Scientist: How does the starting antibody Fv sit on its target, a bacterial EthD domain-containing protein? Numbering runs sequentially along each chain.

Starting design: VH: QVQLQESGGDLVKPGGSLRLSCAASGFFNIDGSMNWVRQAPGKGLEWLSSIGILKGKKNYADSVKGRFTISRDNAKNSLYLQMNSLRAEDTAVYYCARSKSSDPKRAALHYWGQGTLVTVSS VL: QSALTQPPSASGSPGQSVTISCTGTSSDIGDYNSVSWYQQHPGKAPKLMIYEFNKRRSGVPDRFSGSKSGNTASLTVSGLQAEDEADYFCSSVASSGRIVFGGGTKLTVL

Target: MARALFLVLSNPADGRDDEYNKWYDEVHIRDVCEVPGVVSAQRYQVRPDVPPADVLPADGEAGDGRLPQRHLAVYELDDDPAKVFGEFITRVGDGRLPLSDTLDMSSVVMSVWEPGARWPA

This is the structural model for those sequences.
């Protein structure tokens, strides 16, 4: 059965990249997976060289289409996404899921995705 | 994109109680606060209360402190205002509004609902 | 309740410029609080136009601009158009997150 996904885009605070990635890899994704209904985590990093900048429209009116965040965390969920997300926020807010000051909070964008069609089936 | 929709406005008698709701949809940032702002007929805007989205810090205007209680339900992405001991001067359109940042210097109200009317009359 | 003072009304002809003032104490405007400006048409919710003194919200025409000097913030509307006729409210934010609104200015386009 395909699972819903919880996606988190974020950046490190300026000059704190190594600390941010170490905390994220060694602590944070495990803490998030302790939230009931979160079953796995996979981190991704942007490839700014793909597509190459020289194949984009020169005028830039449509924007470059690139997200300002360089890091993505993908969490698979096996329970109601609203319930899981609410518990995640509650644990962050009450300190059970502490966030590092190496995370730029203003960069954080979160979304939930429900599965659709799959190929191959 | 955030959308806010208030509900629960009604006609109530003085001394009565009413609970307003604000449903929020859309995700973008977890920083910021949810707010209640009211506007009496023909009058200006009056900020009433706020609750921080992440840490839940609550603030109240002196005019409603002790009578109104703000709360959130994270799973429902909903904001509430419990209004007790209602008075005629509480008659207003009540707006739900959201800031993007918990930083006081960046806490402008970027998103507003359309409002719900509360009438307090004998 | 409100410590922010706005003129109750302002007016101008199409194409002219109008400036609306918002005056408070140094604790409201001068030293640490940002100022925002909201537009409200009759029967509609307020709409954020300007935040942090001079930043335009996405989609707001550049004929709307904000500034500050001392304890006074100003909203300037240039090239007045009929749709600019509305109520305008300033606000500031205390360090605790409490919000204060000015009394509002009714802008009439003649």
């Amino acid at each position: 059965m395909a699972r819903a996904l919880f996606l988190v885009l974020s950046n490190p605070a300026d000059g704190r990249d190594d600390e941010y990635n170490k905390w994220y890899d060694e602590v944070h994704i495990r803490d998030v997976c302790e939230v009931p209904g979160v079953v796995s985590a996979q981190r991704y990093q942007v490839r700014p060289d793909v597509p190459p900048a020289d194949v984009l429209p020169a005028d830039g009116e449509a924007g470059d289409g690139r997200l300002p965040q360089r890091h993505l965390a993908v969490y698979e969920l096996d329970d109601d996404p609203a319930k899981v997300f609410g518990e995640f926020i509650t644990r962050v807010g009450d300190g059970r899921l502490p966030l590092s000051d190496t995370l730029d909070m203003s960069s954080v964008v979160m979304s939930v995705w429900e599965p659709g069609a799959r190929w191959p089936a | 994109q955030v959308q806010l929709q208030e509900s629960g406005g009604d006609l109530v008698k003085p001394g009565g109680s009413l609970r307003l709701s604000c449903a929020a949809s859309g995700f973008f940032n977890i920083d910021g606060s949810m707010n209640w702002v009211r506007q009496a007929p023909g009058k200006g805007l009056e900020w009433l209360s706020s609750i921080g989205i992440l840490k839940g810090k609550k603030n109240y205007a002196d005019s409603v402190k002790g009578r109104f209680t703000i709360s959130r339900d994270n799973a429902k992405n909903s904001l509430y205002l419990q209004m007790n001991s209602l008075r005629a001067e509480d008659t207003a359109v009540y707006y739900c509004a959201r800031s993007k940042s918990s930083d006081p210097k960046r806490a402008a109200l970027h998103y507003w609902g359309q409002g719900t009317l509360v009438t307090v009359s004998s | 309740q409100s410590a922010l003072t706005q003129p109750p009304s302002a007016s101008g002809s199409p194409g002219q410029s109008v400036t609306i003032s918002c005056t408070g104490t140094s604790s409201d405007i001068g030293d640490y609080n940002s100022v925002s400006w909201y537009q409200q048409h009759p029967g509609k919710a307020p709409k954020l136009m300007i935040y942090e003194f001079n930043k335009r919200r996405s989609g707001v025409p550049d004929r709307f601009s904000g500034s500050k000097s001392g304890n006074t913030a100003s909203l300037t509307v240039s090239g007045l158009q009929a749709e600019d006729e509305a109520d305008y409210f300033c606000s500031s934010v205390a360090s605790s997150g409490r919000i204060v609104f000015g009394g509002g200015t009714k802008l009439t386009v003649l």

Colleague: It has no reliable placement on the target. Structures and binding changes alike are computed rather than measured, reflecting how a prediction model rates each variant's interface.

Scientist: With that as the parent, what about heavy-chain tyrosine in place of Phe27 and leucine in place of both Phe28 and Ile30?

Colleague: Predicted binding is reduced. All three side chains remain largely hydrophobic, but neither design settles into a position that would explain the loss.

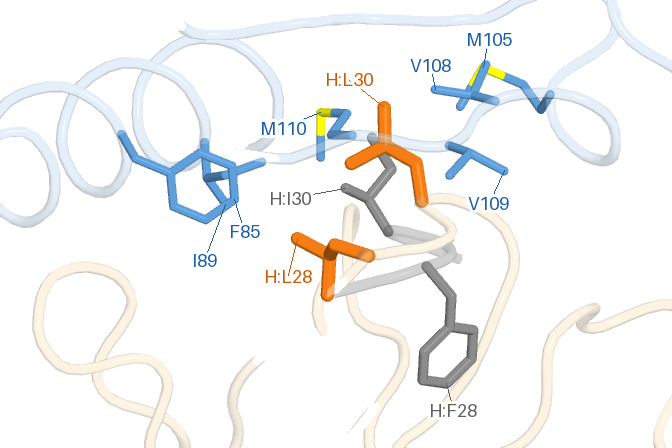
Heavy-chain leucines in place of Phe28 and Ile30 near target Phe85 and Met110, with old side chains gray, new ones orange and target residues blue. In every panel, a dashed line is a polar contact in that particular model; a bond that most other predictions lack is treated as absent in the text.

Scientist: And heavy-chain proline in place of Phe28, leucine in place of Ile30 and threonine in place of Leu54?

Colleague: Predicted affinity falls. Proline restricts the CDR-H1 backbone and threonine makes CDR-H2 more polar, though without a dependable pose neither can be blamed.

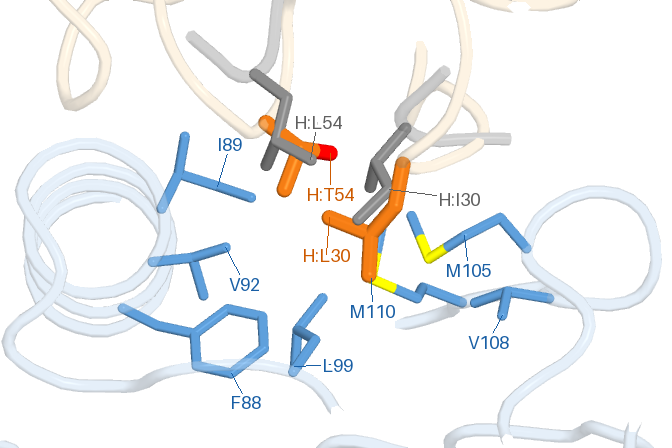
Heavy-chain leucine in place of Ile30 and threonine in place of Leu54, near target Ile89, Val92 and Met105.

Scientist: What about heavy-chain leucine in place of Phe27, glycine in place of Leu54 and asparagine in place of Arg106?

Colleague: That mutant is predicted to impair binding. It gives up an aromatic ring, a hydrophobic side chain and a CDR-H3 charge, and its placement stays uncertain.

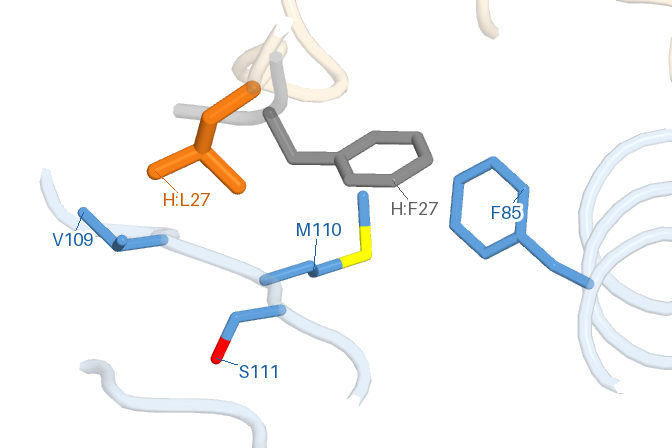
Heavy-chain leucine in place of Phe27, near target Val109, Met110 and Ser111.

Scientist: Heavy-chain methionine in place of Ile30, with phenylalanine in place of Leu54?

Colleague: Predicted binding is reduced. These longer or bulkier hydrophobic side chains yield no trustworthy contacts to interpret.

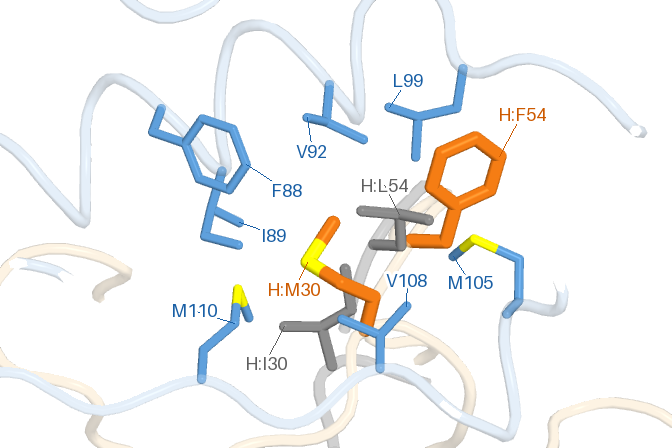
Heavy-chain methionine in place of Ile30 and phenylalanine in place of Leu54, near target Val92, Leu99 and Met105.

Scientist: How about light-chain valine in place of Ile29 and phenylalanine in place of Tyr32?

Colleague: Predicted binding is essentially unchanged. These conservative CDR-L1 substitutions leave the pose unresolved, and the starting design is still the parent.

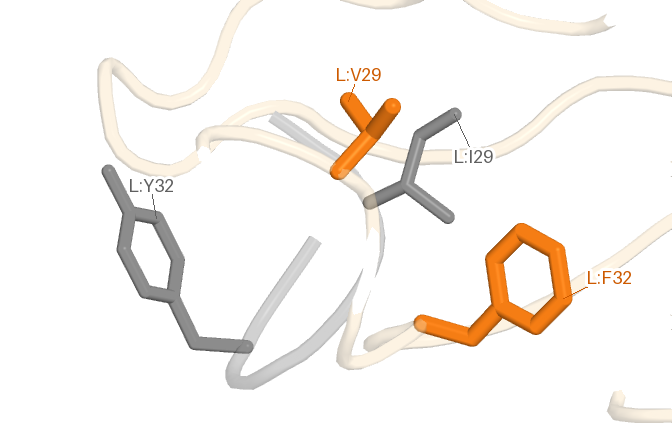
Light-chain valine in place of Ile29 and phenylalanine in place of Tyr32, with no target residue close enough to draw.

Scientist: And glutamate in place of heavy-chain Phe28, with glycine in place of light-chain Ser96?

Colleague: Predicted affinity falls, so neither is kept. CDR-H1 trades a ring for a charge and CDR-L3 loses a small polar group, but no clear pose shows which matters.

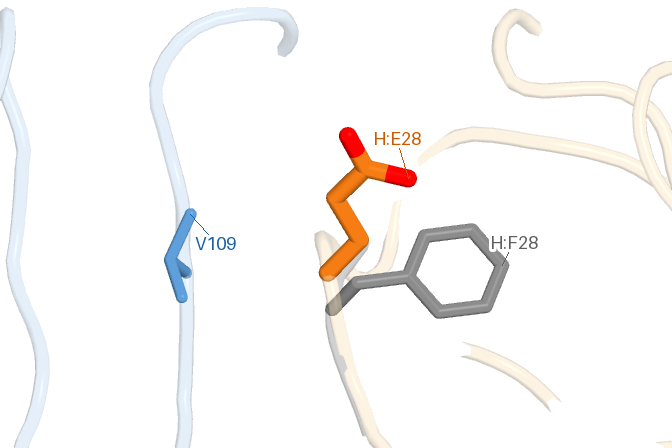
Heavy-chain glutamate in place of Phe28, near target Val109.

Scientist: What about heavy-chain tyrosine in place of Phe28 and histidine in place of Asn29?

Colleague: Predicted affinity rises, and this mutant becomes the parent. A definite pose now appears. Tyr28 rests against target Phe85 on a helix and Met110 on a strand, and its backbone hydrogen-bonds to that of Met110. His29 grazes target Val108, Val109 and Met110. CDR-H1 seems to be pairing with a strand edge, although the credit cannot be divided between the substitutions.

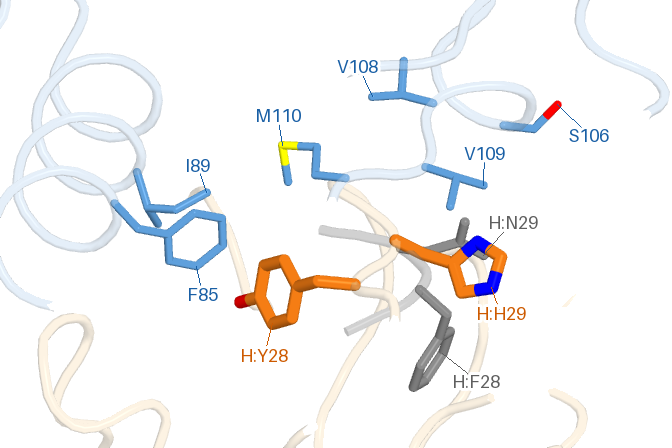
Heavy-chain tyrosine in place of Phe28 and histidine in place of Asn29, near target Phe85, Val109 and Met110.

Scientist: Glutamate in place of heavy-chain Gly26, and proline in place of light-chain Ser58?

Colleague: Predicted affinity falls sharply, and the parent stays. Gly26 only brushes target Met110, and Ser58 target Gly63, yet the mutant loses its defined placement. Such faint contacts explain little, though either substitution might restrict a loop's shape.

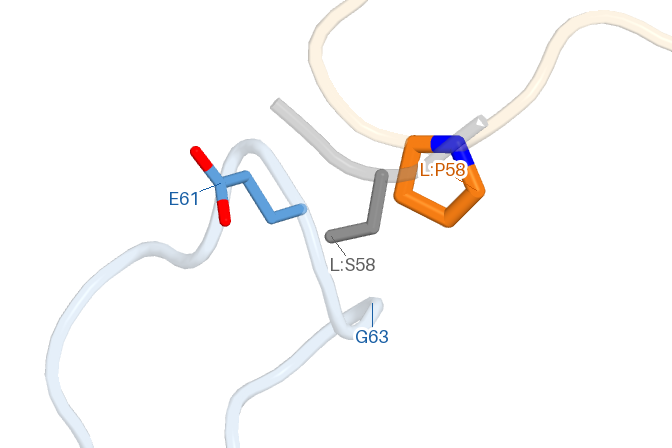
Light-chain proline in place of Ser58, near target Glu61 and Gly63.

Scientist: How about heavy-chain isoleucine in place of Leu54 and leucine in place of Ala107, plus light-chain glutamate in place of Arg57?

Colleague: Predicted binding is improved, and all three carry forward. Leu54 lies against target Ile89 and Val92, whereas Ile54 keeps only Val92. The other two positions make no consistent contact before or after, so the contacts do not account for the gain.

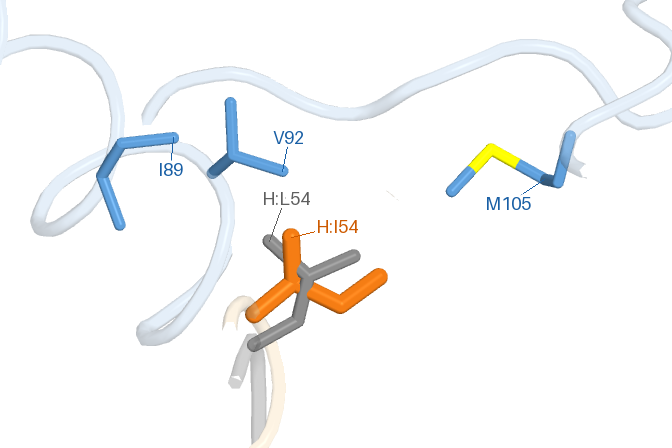
Heavy-chain isoleucine in place of Leu54, near target Ile89, Val92 and Met105.

Scientist: And heavy-chain serine in place of Gly26 and arginine in place of Phe27, with light-chain leucine in place of Ser58?

Colleague: Together they are predicted to impair binding severely, and are dropped. In the parent, Phe27 covers target Val109, Ser111 and Trp113, Gly26 skims target Met110 and Ser111, and Ser58 has no lasting contact. The mutant has no settled pose. Arginine may suit that largely nonpolar patch poorly, or the loop may need glycine's flexibility, since both mutants replacing Gly26 fare badly.

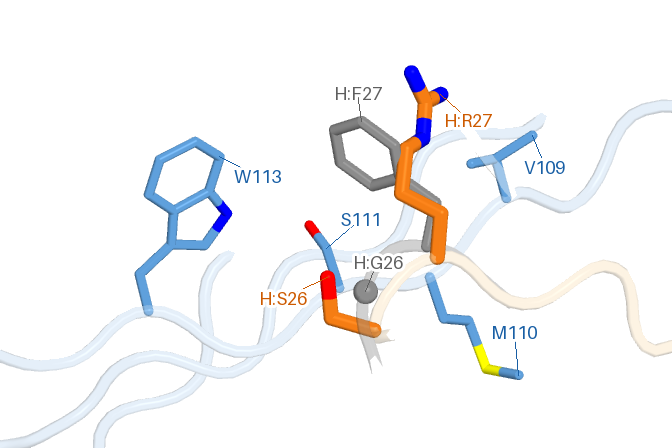
Heavy-chain serine in place of Gly26 and arginine in place of Phe27, near target Val109, Ser111 and Trp113.

Scientist: What about heavy-chain asparagine in place of Phe27, leucine in place of Ile30 and alanine in place of Gly32?

Colleague: Predicted affinity rises, giving a new parent. Asn27 retains target Val109 but gives up Ser111 and Trp113, so a ring there appears dispensable. Leu30, like isoleucine, nestles against target Met105, Val108 and Met110, with a backbone hydrogen bond to Val108. Position 32 stays out of regular contact, while heavy-chain Tyr28 now also reaches target Ile89, suggesting a better-seated loop. Leu30 also appears in earlier losing mutants, so its company probably matters.

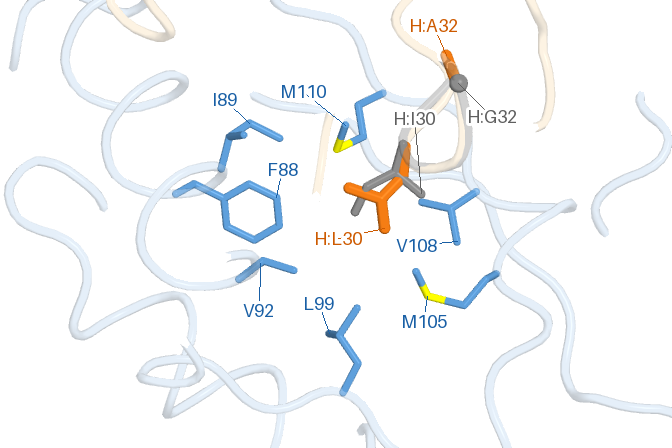
Heavy-chain leucine in place of Ile30 and alanine in place of Gly32, near target Met105, Val108 and Met110.

Scientist: Take heavy-chain serine in place of Gly26, glutamate in place of Tyr28 and threonine in place of Asp31, plus light-chain tyrosine in place of Arg56. What happens?

Colleague: Predicted binding is greatly reduced, so the parent stands. The pose dissolves, and with it Tyr28's contacts with target Phe85, Ile89 and Met110. Burying a carboxylate there is probably costly, consistent with the earlier Glu28 mutant. Asp31 only grazes target Met105 and Ser106, and Gly26 and Arg56 have no persistent contact, but their replacements may contribute.

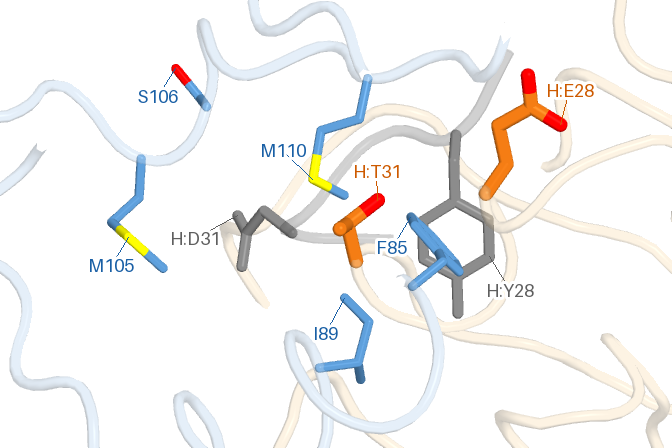
Heavy-chain glutamate in place of Tyr28 and threonine in place of Asp31, laid onto the parent's pose near target Phe85, Ile89 and Ser106.

Scientist: Heavy-chain phenylalanine in place of Tyr28, lysine in place of Gly52, isoleucine in place of Lys58 and threonine in place of Ser101?

Colleague: This set is predicted to improve binding and becomes the parent. Phe28 keeps tyrosine's contacts, so the hydroxyl looks unnecessary. Positions 52 and 58 still do not engage the target, and Thr101 newly brushes target Ser106. Elsewhere, heavy-chain Leu30, Asp31 and Ile54 gain packing against target Val92, Ser106 and Met105, respectively. The benefit may therefore be indirect, through a shift in the loops.

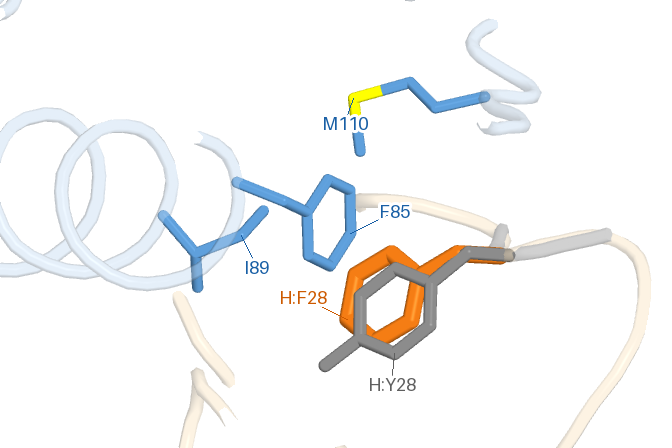
Heavy-chain phenylalanine in place of Tyr28, near target Phe85, Ile89 and Met110.

Scientist: How about heavy-chain glutamine in place of Leu30 and tyrosine in place of Ile53, with light-chain glutamate in place of Ser58?

Colleague: Predicted affinity falls steeply, and none is kept. The parent's Leu30 sits among target Val92, Met105, Val108 and Met110, and Ile53 leans on target Ile89, while the mutant cannot be placed reliably. A polar amide probably suits that greasy pocket poorly, and tyrosine may crowd the helix, but no substitution is isolated.

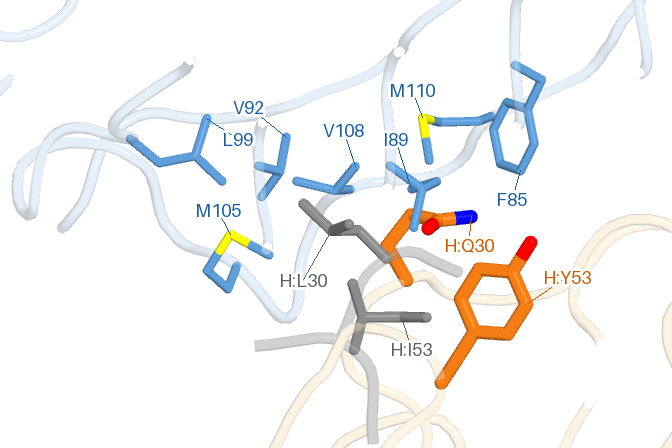
Heavy-chain glutamine in place of Leu30 and tyrosine in place of Ile53, near target Ile89, Val92 and Met105.

Scientist: And heavy-chain phenylalanine in place of Asn27, tyrosine in place of Phe28 and isoleucine in place of Leu30?

Colleague: Predicted binding is much reduced, so the parent remains. The pose survives, and Phe27 regains target Ser111 and Trp113, but Tyr28 loses target Ile89 and Ile30 loses target Val92. Heavy-chain Ile54 moves from target Met105 to Ile89, heavy-chain Asp31 loses its packing against target Ser106, and heavy-chain Lys55 loses its backbone hydrogen bond to target Gly93. Extra contact along the strand seems to come at the expense of the fit against the helices.

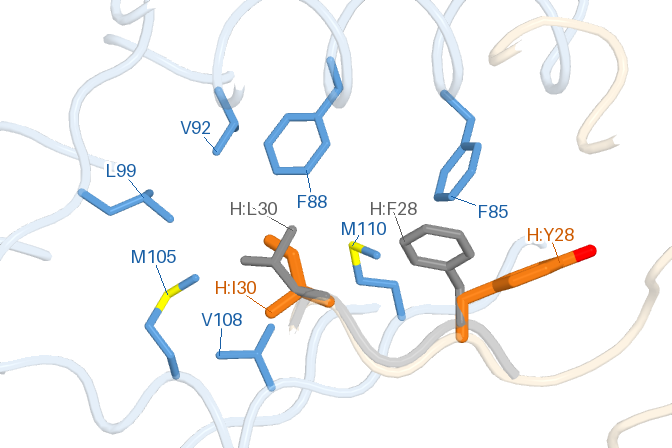
Heavy-chain tyrosine in place of Phe28 and isoleucine in place of Leu30, near target Phe85, Val92 and Met110.

Scientist: Which design is best overall?

Colleague: The current parent, whose predicted binding is far better than the starting design's. It carries heavy-chain Asn27, His29, Leu30, Ala32, Lys52, Ile54, Ile58, Thr101 and Leu107, plus light-chain Glu57.

Its sequence: VH: QVQLQESGGDLVKPGGSLRLSCAASGNFHLDASMNWVRQAPGKGLEWLSSIKIIKGKINYADSVKGRFTISRDNAKNSLYLQMNSLRAEDTAVYYCARSKTSDPKRLALHYWGQGTLVTVSS VL: QSALTQPPSASGSPGQSVTISCTGTSSDIGDYNSVSWYQQHPGKAPKLMIYEFNKRESGVPDRFSGSKSGNTASLTVSGLQAEDEADYFCSSVASSGRIVFGGGTKLTVL

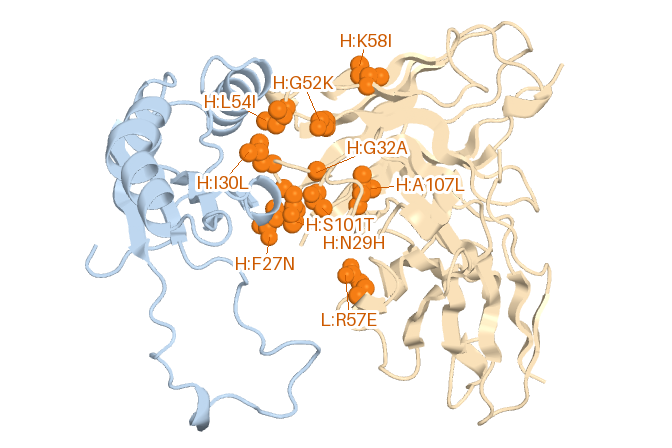
The whole final complex, with the target pale blue, the binder pale orange and side chains that differ from the start as orange spheres.

Scientist: What does this target want from a binder?

Colleague: The predictions favor an interface led by heavy-chain CDR-H1, its backbone hydrogen-bonded to target Val108 and Met110. They favor an aromatic ring at 28 against target Phe85, Ile89 and Met110, and leucine at 30 among target Val92, Met105, Val108 and Met110. Heavy-chain positions 27 and 29 can be polar and still lie against target Val109.

Around that core, they favor aliphatic side chains at heavy-chain 53 and 54, meeting target Ile89 and Met105. Polar heavy-chain residues complete the site: Asp31 and Arg106 engage target Ser106, framework Asn74 hydrogen-bonds to target Thr90, and Lys55's backbone pairs with target Gly93.

In the heavy chain, they disfavor charge at 27 or 28, glutamine at 30, tyrosine at 53, replacing Gly26, and restoring Phe27, Tyr28 and Ile30 together. Mutants replacing light-chain Ser58 also fare poorly. Each of these warnings is an inference from substitutions made in combination.